User: The target is the Stage 0 sporulation protein A homolog from Desulfotruncus arcticus DSM 17038.

Target sequence: MKVYLLEAEGETLDKMLLWLSENALVKVVAVFAKPDDLLKRIARENPDLVFIRLGNDEIPGLKTGGIVMALDQNIRVVFVSDERDYALNAYEIGAYGYLLCPVTKDKFDKLVRHK

Starting nanobody binder, numbered sequentially: QVQLVETGGGLVQAGGSLRLSCAASGRSISNLYIAWFRQAPGTEREFVALILRSGITNYADSVKGRFVISRDNDKNMAYLQMNSLKSEDTAIYYCGAPRASDGFNLKDYKDYHYWGQGTQVTVSS

Predicted complex (target, then binder):
Amino acid sequence: MKVYLLEAEGETLDKMLLWLSENALVKVVAVFAKPDDLLKRIARENPDLVFIRLGNDEIPGLKTGGIVMALDQNIRVVFVSDERDYALNAYEIGAYGYLLCPVTKDKFDKLVRHK
Amino acid sequence: QVQLVETGGGLVQAGGSLRLSCAASGRSISNLYIAWFRQAPGTEREFVALILRSGITNYADSVKGRFVISRDNDKNMAYLQMNSLKSEDTAIYYCGAPRASDGFNLKDYKDYHYWGQGTQVTVSS
């Protein structure tokens, strides 16, 4: 399994990286600060799962997730946010999941495990 | 580019302690994920310990409770305090760092880009 992370940072990113490193199904992890770098990487190497951290302005992250799913509908996109309010918007664009911070290992592992 | 240099290896009696140092140059260590790996002759490098940018640490089961990884961002240094050393800990110890965008697993040495030259640790029984 290949997992890409966009705009995750701080303790949340570090926890996710550690949990991914402990999962035998995960072979490759890549971390991106900018949407364009993520999309460039997807063009040459498709992931199975993408986590997108939503900031104070949710629109750029939701848009990027939509582009990822439009490039390949088999890519699972999960949004990570401090705000519950964007979950409906995420589902409307076809998100696989939505994680509310603080992220717990149990909820995270369920999304990584589930196909 | 980042350059890593390990120091602090040596010969020690079983049950003793050593502190390894990893000096970074070219980039701030605060922007790196730092891990220690070790290699005995005829084996692959094996994961020992890691420290993430937030300060979260993780250890191989074989060293848990005996080794402590840390860093000092002001000195641009990472450290591995090794206590209660066993003969099985004899190896060349390497500090390394991955490039976050190159694809990696934090515990897979093949995914690390930056390495020091290594420092020998020998534990006599």
């Amino acid at each position: 399994m290949k997992v890409y992370l966009l705009e995750a940072e701080g303790e949340t990113l570090d926890k996710m990286l550690l949990w991914l490193s402990e999962n035998a199904l995960v072979k490759v992890v890549a971390v991106f600060a900018k949407p364009d770098d993520l999309l460039k990487r997807i063009a040459r190497e498709n992931p199975d799962l993408v986590f997108i951290r939503l900031g104070n302005d949710e629109i750029p992250g939701l848009k990027t997730g939509g582009i990822v799913m439009a490039l390949d509908q088999n890519i699972r996109v999960v949004f990570v946010s401090d705000e519950r309010d964007y979950a409906l918007n995420a589902y409307e664009i076809g998100a696989y999941g939505y994680l509310l911070c603080p992220v717990t290992k149990d909820k995270f592992d369920k999304l990584v495990r589930h196909k | 580019q980042v350059q890593l240099v390990e120091t602090g290896g040596g010969l020690v009696q079983a049950g003793g302690s050593l502190r390894l140092s990893c000096a970074a140059s070219g980039r701030s260590i605060s922007n790196l994920y730092i891990a220690w790996f070790r290699q005995a002759p005829g084996t692959e490098r094996e994961f020992v310990a890691l420290i993430l940018r937030s300060g979260i640490t993780n250890y191989a089961d074989s060293v848990k409770g005996r080794f402590v990884i840390s860093r000092d961002n002001d000195k641009n240094m990472a450290y591995l305090q090794m206590n209660s050393l066993k003969s099985e800990d004899t190896a060349i110890y390497y500090c390394g760092a991955p490039r976050a965008s190159d694809g990696f697993n934090l515990k897979d040495y093949k995914d690390y880009h930056y390495w020091g030259q290594g420092t020998q640790v020998t534990v006599s029984s």

Reply: All structures and binding effects here come from computation, not measurement.

User: The binder's Ile56 grazes target Glu11, Asp14, Lys15 and Leu18, while its Phe104 rests on target Val31 and pairs backbones with Val29. Does the Ile56Leu+Phe104Val variant bind more tightly?

Reply: No, predicted binding is weaker. No reliable pose emerges, and neither mutation can be singled out. The starting design remains the parent.

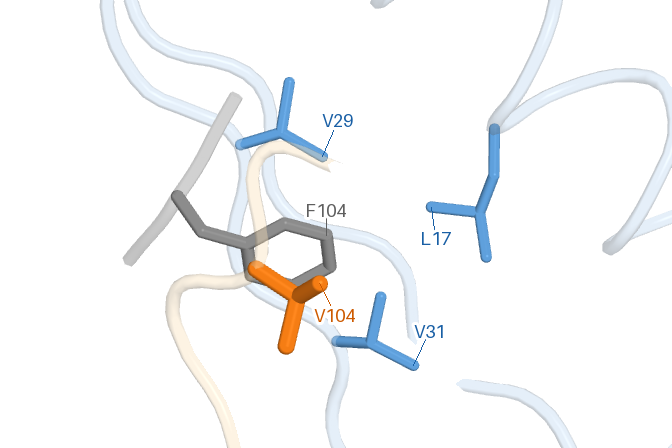
Phe104Val near target Leu17, Val29 and Val31, with the old side chain gray, the new one orange and target residues blue. Each close-up shows one of several predicted models, with close polar atoms joined by dashes; the discussion ignores those that don't recur across predictions.

User: Binder Leu52 lies against target Asp14, and binder Lys107 brushes target Ser21 and Glu22. Does Leu52Phe+Lys107Phe reduce the binder's hold?

Reply: No, the modelled hold becomes firmer, making this the parent. Phe52 stays on Asp14, and Phe107 covers target Leu18, Ser21 and Glu22, plausibly burying more surface than flexible lysine, though either mutation could contribute. Binder Ile56 settles onto target Glu11 and Lys15, and binder Asn105 hydrogen-bonds to Ser21's backbone. The binder gives up Tyr33's packing on target Leu17 and backbone hydrogen bonds from its Ser54 and Ala100.

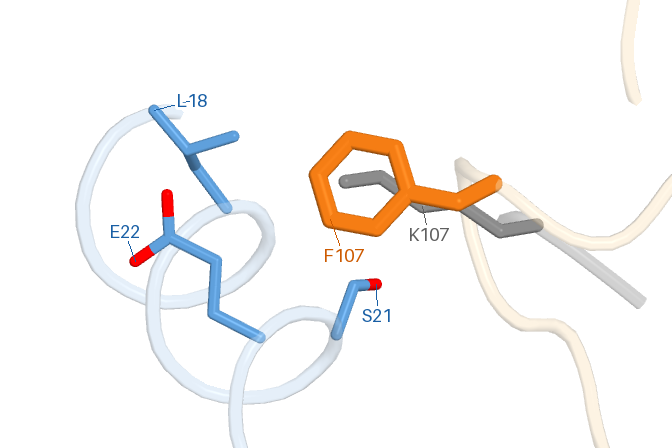
Lys107Phe beside target Leu18, Ser21 and Glu22.

User: Binder Asp102 forms a salt bridge with target Arg41, and binder Gly103 a backbone hydrogen bond with target Val29. How would Asp102Glu+Gly103Asp fare?

Reply: Likely worse than the parent, with no dependable pose. A longer acid might misalign the salt bridge, or a second acid might repel its neighbor.

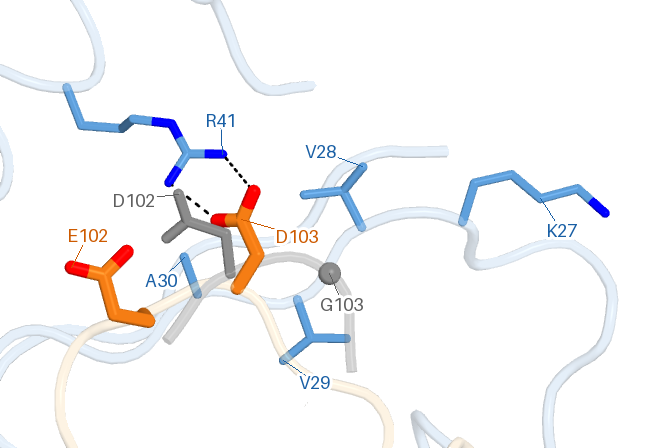
Asp102Glu+Gly103Asp near target Val29, Ala30 and Arg41.

User: Binder Leu106 contacts target Leu18 and Ser21, with a backbone hydrogen bond to the latter. Might Leu106His bind more poorly?

Reply: Yes, far poorer binding is expected, and the pose is uncertain. The polar ring probably suits this partly greasy helix face less well than leucine does.

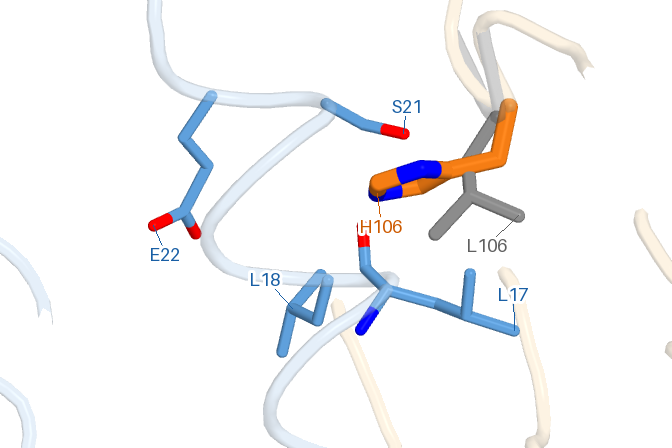
Leu106His overlaid on the parent's pose, with target Leu17, Leu18, Ser21 and Glu22.

User: Binder Phe107 covers target Leu18, Ser21 and Glu22. Tell me if Phe107Asn compromises binding.

Reply: Yes, predicted binding is severely compromised. No clear pose is found, but a small amide presumably cannot replace the ring's broad nonpolar surface.

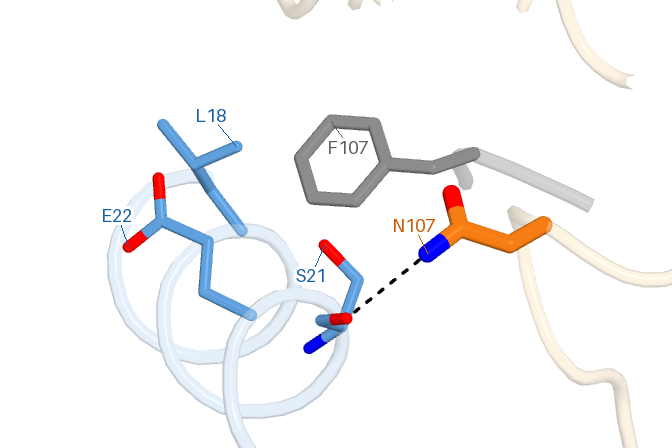
Phe107Asn beside target Leu18, Ser21 and Glu22.

User: Binder Asp102 pairs with target Arg41. What does Asp102Gly do to binding?

Reply: It weakens computed binding and leaves the pose unresolved. Glycine cannot form the salt bridge and may also make the CDR3 loop floppier.

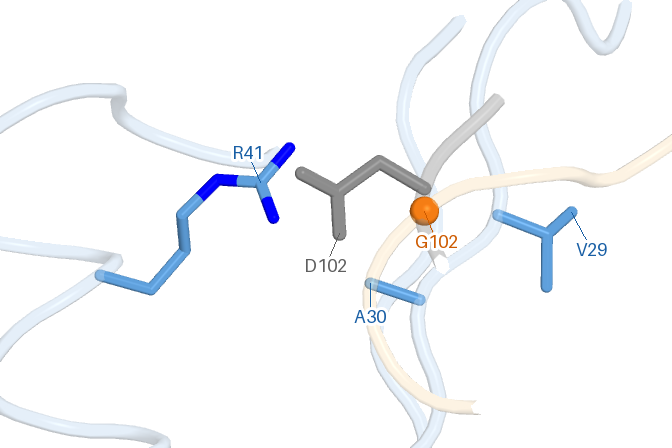
Asp102Gly near target Val29, Ala30 and Arg41.

User: Binder Leu32, in CDR1, only skims target Leu13. Does Leu32Asp bind more tightly than the parent?

Reply: Yes, it is predicted to bind more tightly and becomes the parent. Asp32 has no lasting contact with the target, so the contacts do not explain the gain.

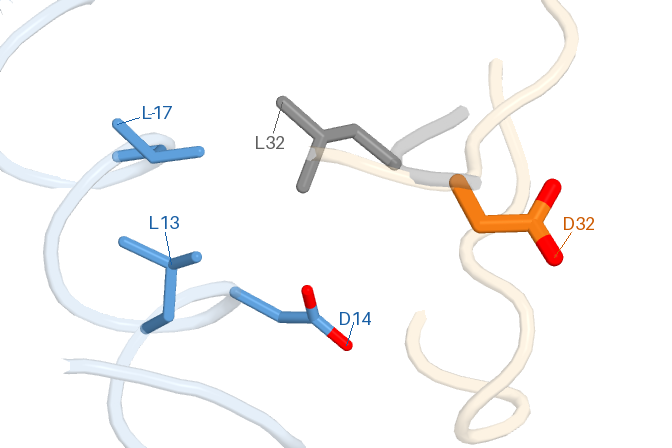
Leu32Asp near target Leu13, Asp14 and Leu17.

User: Binder Ile56 rests on target Glu11 and Lys15, and binder Phe104 on target Leu17 and Val31. Does Ile56Pro+Phe104Tyr loosen the hold?

Reply: Yes, the predicted hold is greatly reduced, with no trustworthy pose. Proline may distort CDR2, or tyrosine's hydroxyl may sit poorly among nonpolar residues.

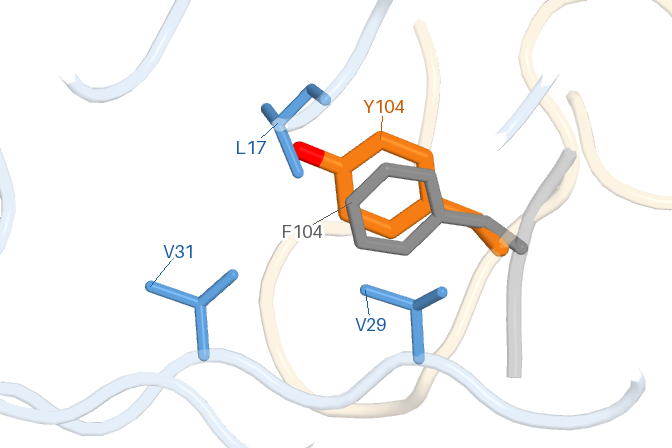
Phe104Tyr overlaid on the parent's pose, with target Leu17, Val29 and Val31.

User: Binder Leu106 contacts target Leu17, Leu18 and Ser21, while binder Phe107 spans target Leu18, Ser21 and Glu22. Were the binder to carry Leu106Phe+Phe107His, how would it fare?

Reply: Likely worse than the parent. Phe106 keeps those neighbors but loses the backbone hydrogen bond to Ser21, and His107 merely grazes Leu18. The binder shifts: its Phe104 leaves target Leu17 and meets Leu20, Ser21 and Val26, and its Gly103 and Asn105 lose their hydrogen bonds. Extra bulk at 106 or poorer coverage at 107 could be responsible.

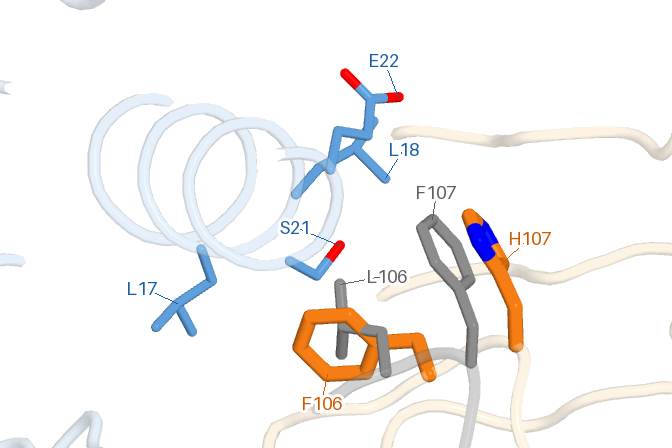
Leu106Phe+Phe107His beside target Leu17, Leu18, Ser21 and Glu22.

User: Binder Ala100 has no stable target contact, and binder Phe104 sits on target Leu17 and Val31. Might Ala100Pro+Phe104Val bind more poorly?

Reply: No, predicted binding is similar, and the parent stays. Pro100 also lacks a steady partner, and Val104 just brushes target Ser21 and Val29. Binder Asp32 meets the like-charged target Glu9, and binder Asn105 loses its hydrogen bond. The ring at 104 seems dispensable here.

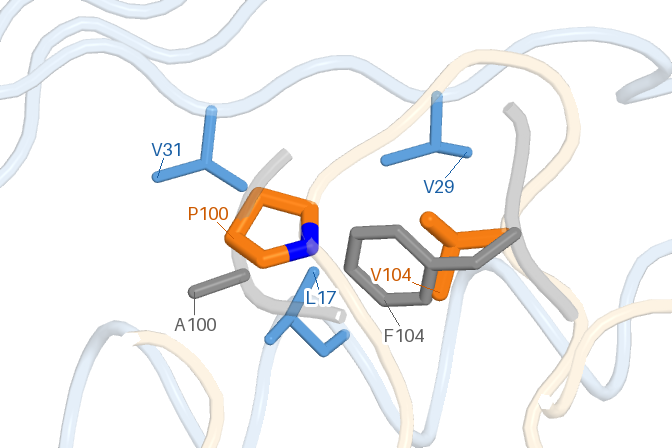
Ala100Pro+Phe104Val near target Leu17, Val29 and Val31.

User: Binder Ile56 leans on target Glu11 and Lys15. Tell me if Ile56Leu alone compromises binding.

Reply: Yes, modelled binding suffers badly, and no pose is convincing. Both residues are similarly hydrophobic, so shape probably matters: isoleucine branches nearer the backbone and may fit better against the carbon stems of those charged side chains.

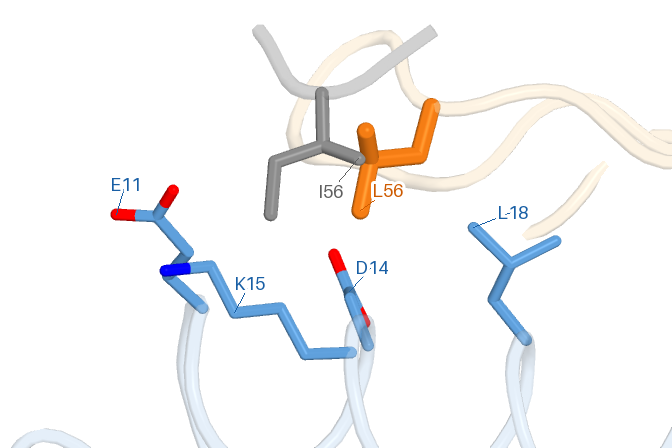
Ile56Leu beside target Glu11, Asp14, Lys15 and Leu18.

User: With binder Ile56 on target Glu11 and Lys15, and binder Asp102 bridging to target Arg41, what does Ile56Leu+Asp102Glu do?

Reply: It sharply weakens predicted binding, leaving no settled pose. Ile56Leu could account for that by itself, so this says little about glutamate.

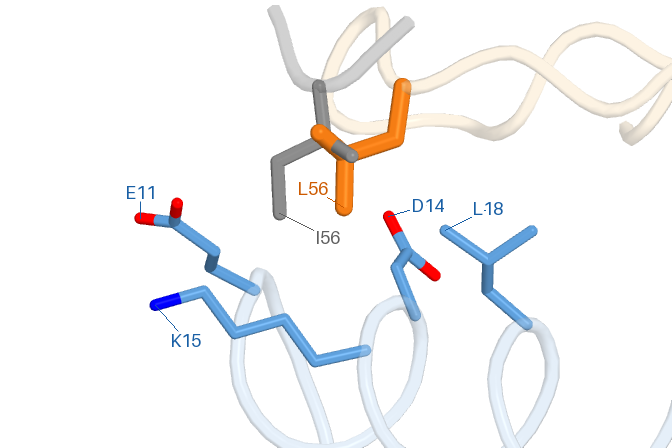
Ile56Leu in the double variant, with target Glu11, Asp14, Lys15 and Leu18.

User: Starting from those same contacts, does Ile56Arg+Asp102Glu bind more tightly than the parent?

Reply: No, computed binding is far weaker, and the pose is undetermined. Arginine might reach the target's acids, but it probably loses isoleucine's fit and may be repelled by target Lys15. Glutamate's share is unknown.

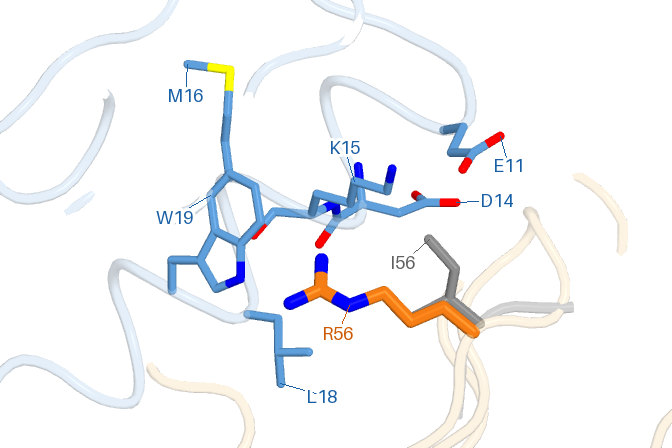
Ile56Arg overlaid on the parent's pose, near target Glu11, Asp14, Lys15 and Leu18.

User: Binder Phe52 lies against target Asp14. Does Phe52Arg reduce the hold?

Reply: Yes, the expected hold falls steeply, with no credible pose. Despite the nearby acid, this position seems to need nonpolar packing more than an opposite charge.

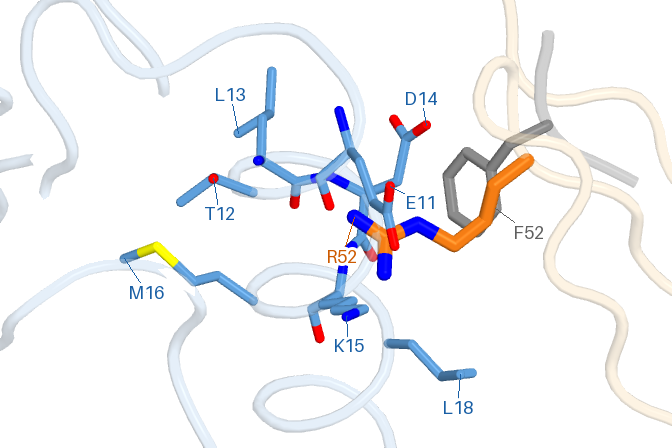
Phe52Arg overlaid on the parent's pose, near target Glu11, Asp14, Lys15 and Leu18.

User: Binder Asn58 touches target Leu18, and binder Phe104 touches target Leu17 and Val31. How would Asn58Tyr+Phe104Val fare?

Reply: Likely better than the parent, which it replaces. Tyr58 lies across target Leu18 and Glu22 and hydrogen-bonds to Glu22. Val104 nestles against target Leu17 and Val29, pairing backbones with Val29, while binder Asn105 lets go of target Ser21. Tyrosine's longer reach plausibly helps, but no variant isolates either mutation.

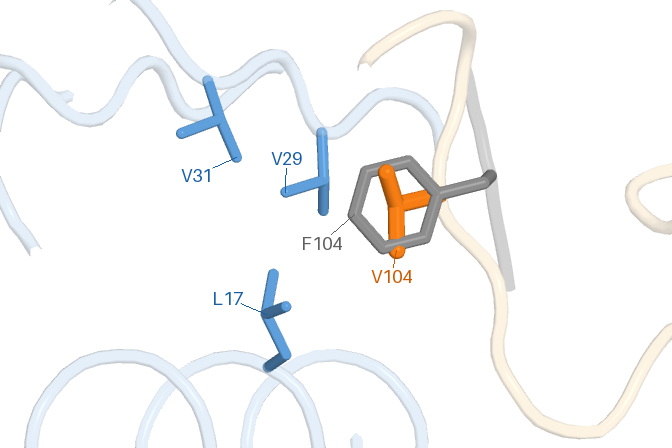
Phe104Val beside target Leu17, Val29 and Val31.

User: Binder Ile56 still rests on target Glu11 and Lys15, and binder Ser101 skims target Ala30 and Val31. Might Ile56Leu+Ser101Gly bind more poorly?

Reply: Yes, much poorer binding is expected. Leu56 sits on target Asp14 and Leu18 instead, and Gly101 grazes Val31. The pose moves, and binder Val104 loses its packing on target Leu17 and Val29. Leucine is the likelier cause, given its effect alone.

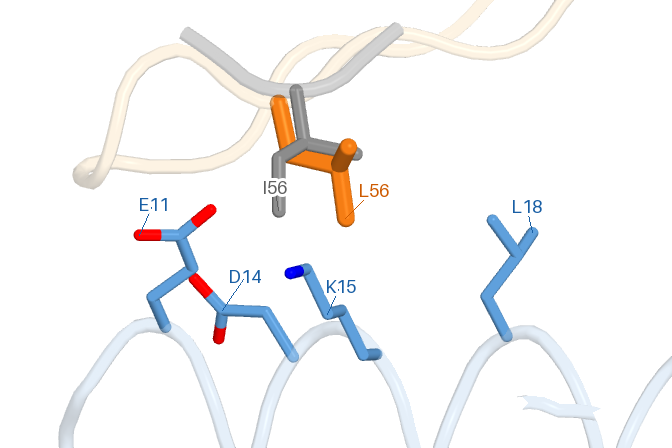
Ile56Leu near target Glu11, Asp14, Lys15 and Leu18.

User: Binder Ser101 lightly contacts target Ala30 and Val31, and binder Gly103 now only brushes target Val29. Tell me if Ser101Gly+Gly103Asn compromises binding.

Reply: It doesn't; it strengthens predicted binding, and both mutations are kept. Asn103 hydrogen-bonds to target Arg41, which Gly101 just reaches. The amide may supply a useful polar anchor while glycine lets the loop adjust, though their contributions cannot be separated.

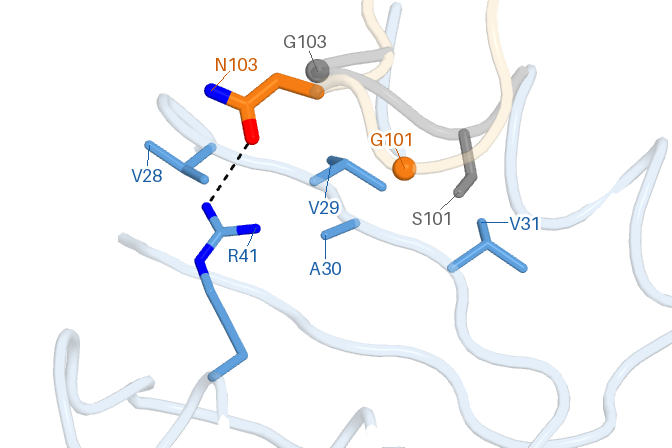
Ser101Gly+Gly103Asn near target Val29, Ala30, Val31 and Arg41.

User: Which design is best overall?

Reply: The one carrying Leu32Asp+Leu52Phe+Asn58Tyr+Ser101Gly+Gly103Asn+Phe104Val+Lys107Phe. It is predicted to bind far better than the start, with a confidently modelled interface.

Its sequence: QVQLVETGGGLVQAGGSLRLSCAASGRSISNDYIAWFRQAPGTEREFVALIFRSGITYYADSVKGRFVISRDNDKNMAYLQMNSLKSEDTAIYYCGAPRAGDNVNLFDYKDYHYWGQGTQVTVSS

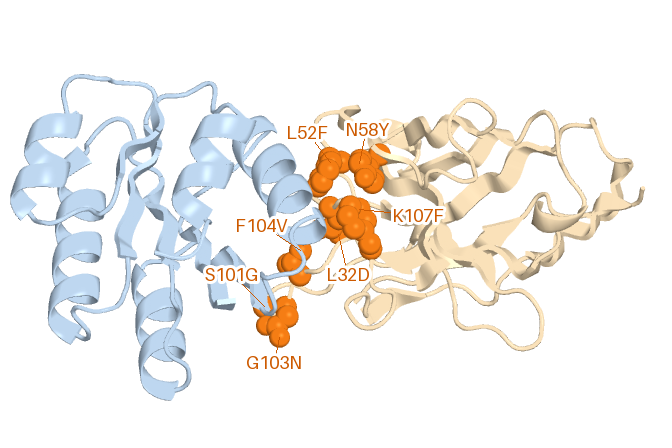
The final complex, with the target pale blue, the binder pale orange and side chains that differ from the start as orange spheres.

User: What does this target want from a binder?

Reply: The predictions favor nonpolar coverage of the target helix from Glu11 to Glu22. In the binder's CDR2, that means isoleucine at 56, phenylalanine at 52 and tyrosine at 58, with hydrogen bonds from Ser54 to target Asp14 and from Tyr58 to target Glu22. In CDR3, leucine at 106 and phenylalanine at 107 cover the patch around target Leu18 and Ser21.

Beside the helix, they favor a compact valine at binder 104, pairing with the target strand at Val29, and a polar partner for target Arg41, finally binder Asn103 accompanied by Gly101. Aspartate at binder 32 helps for reasons the contacts leave open.

They argue against replacing binder Ile56, even with leucine, and against arginine at 52, glycine at 102, histidine at 106 or asparagine at 107. Although the helix carries several charges, well-fitted hydrophobic side chains appear to serve it better than added opposite charges.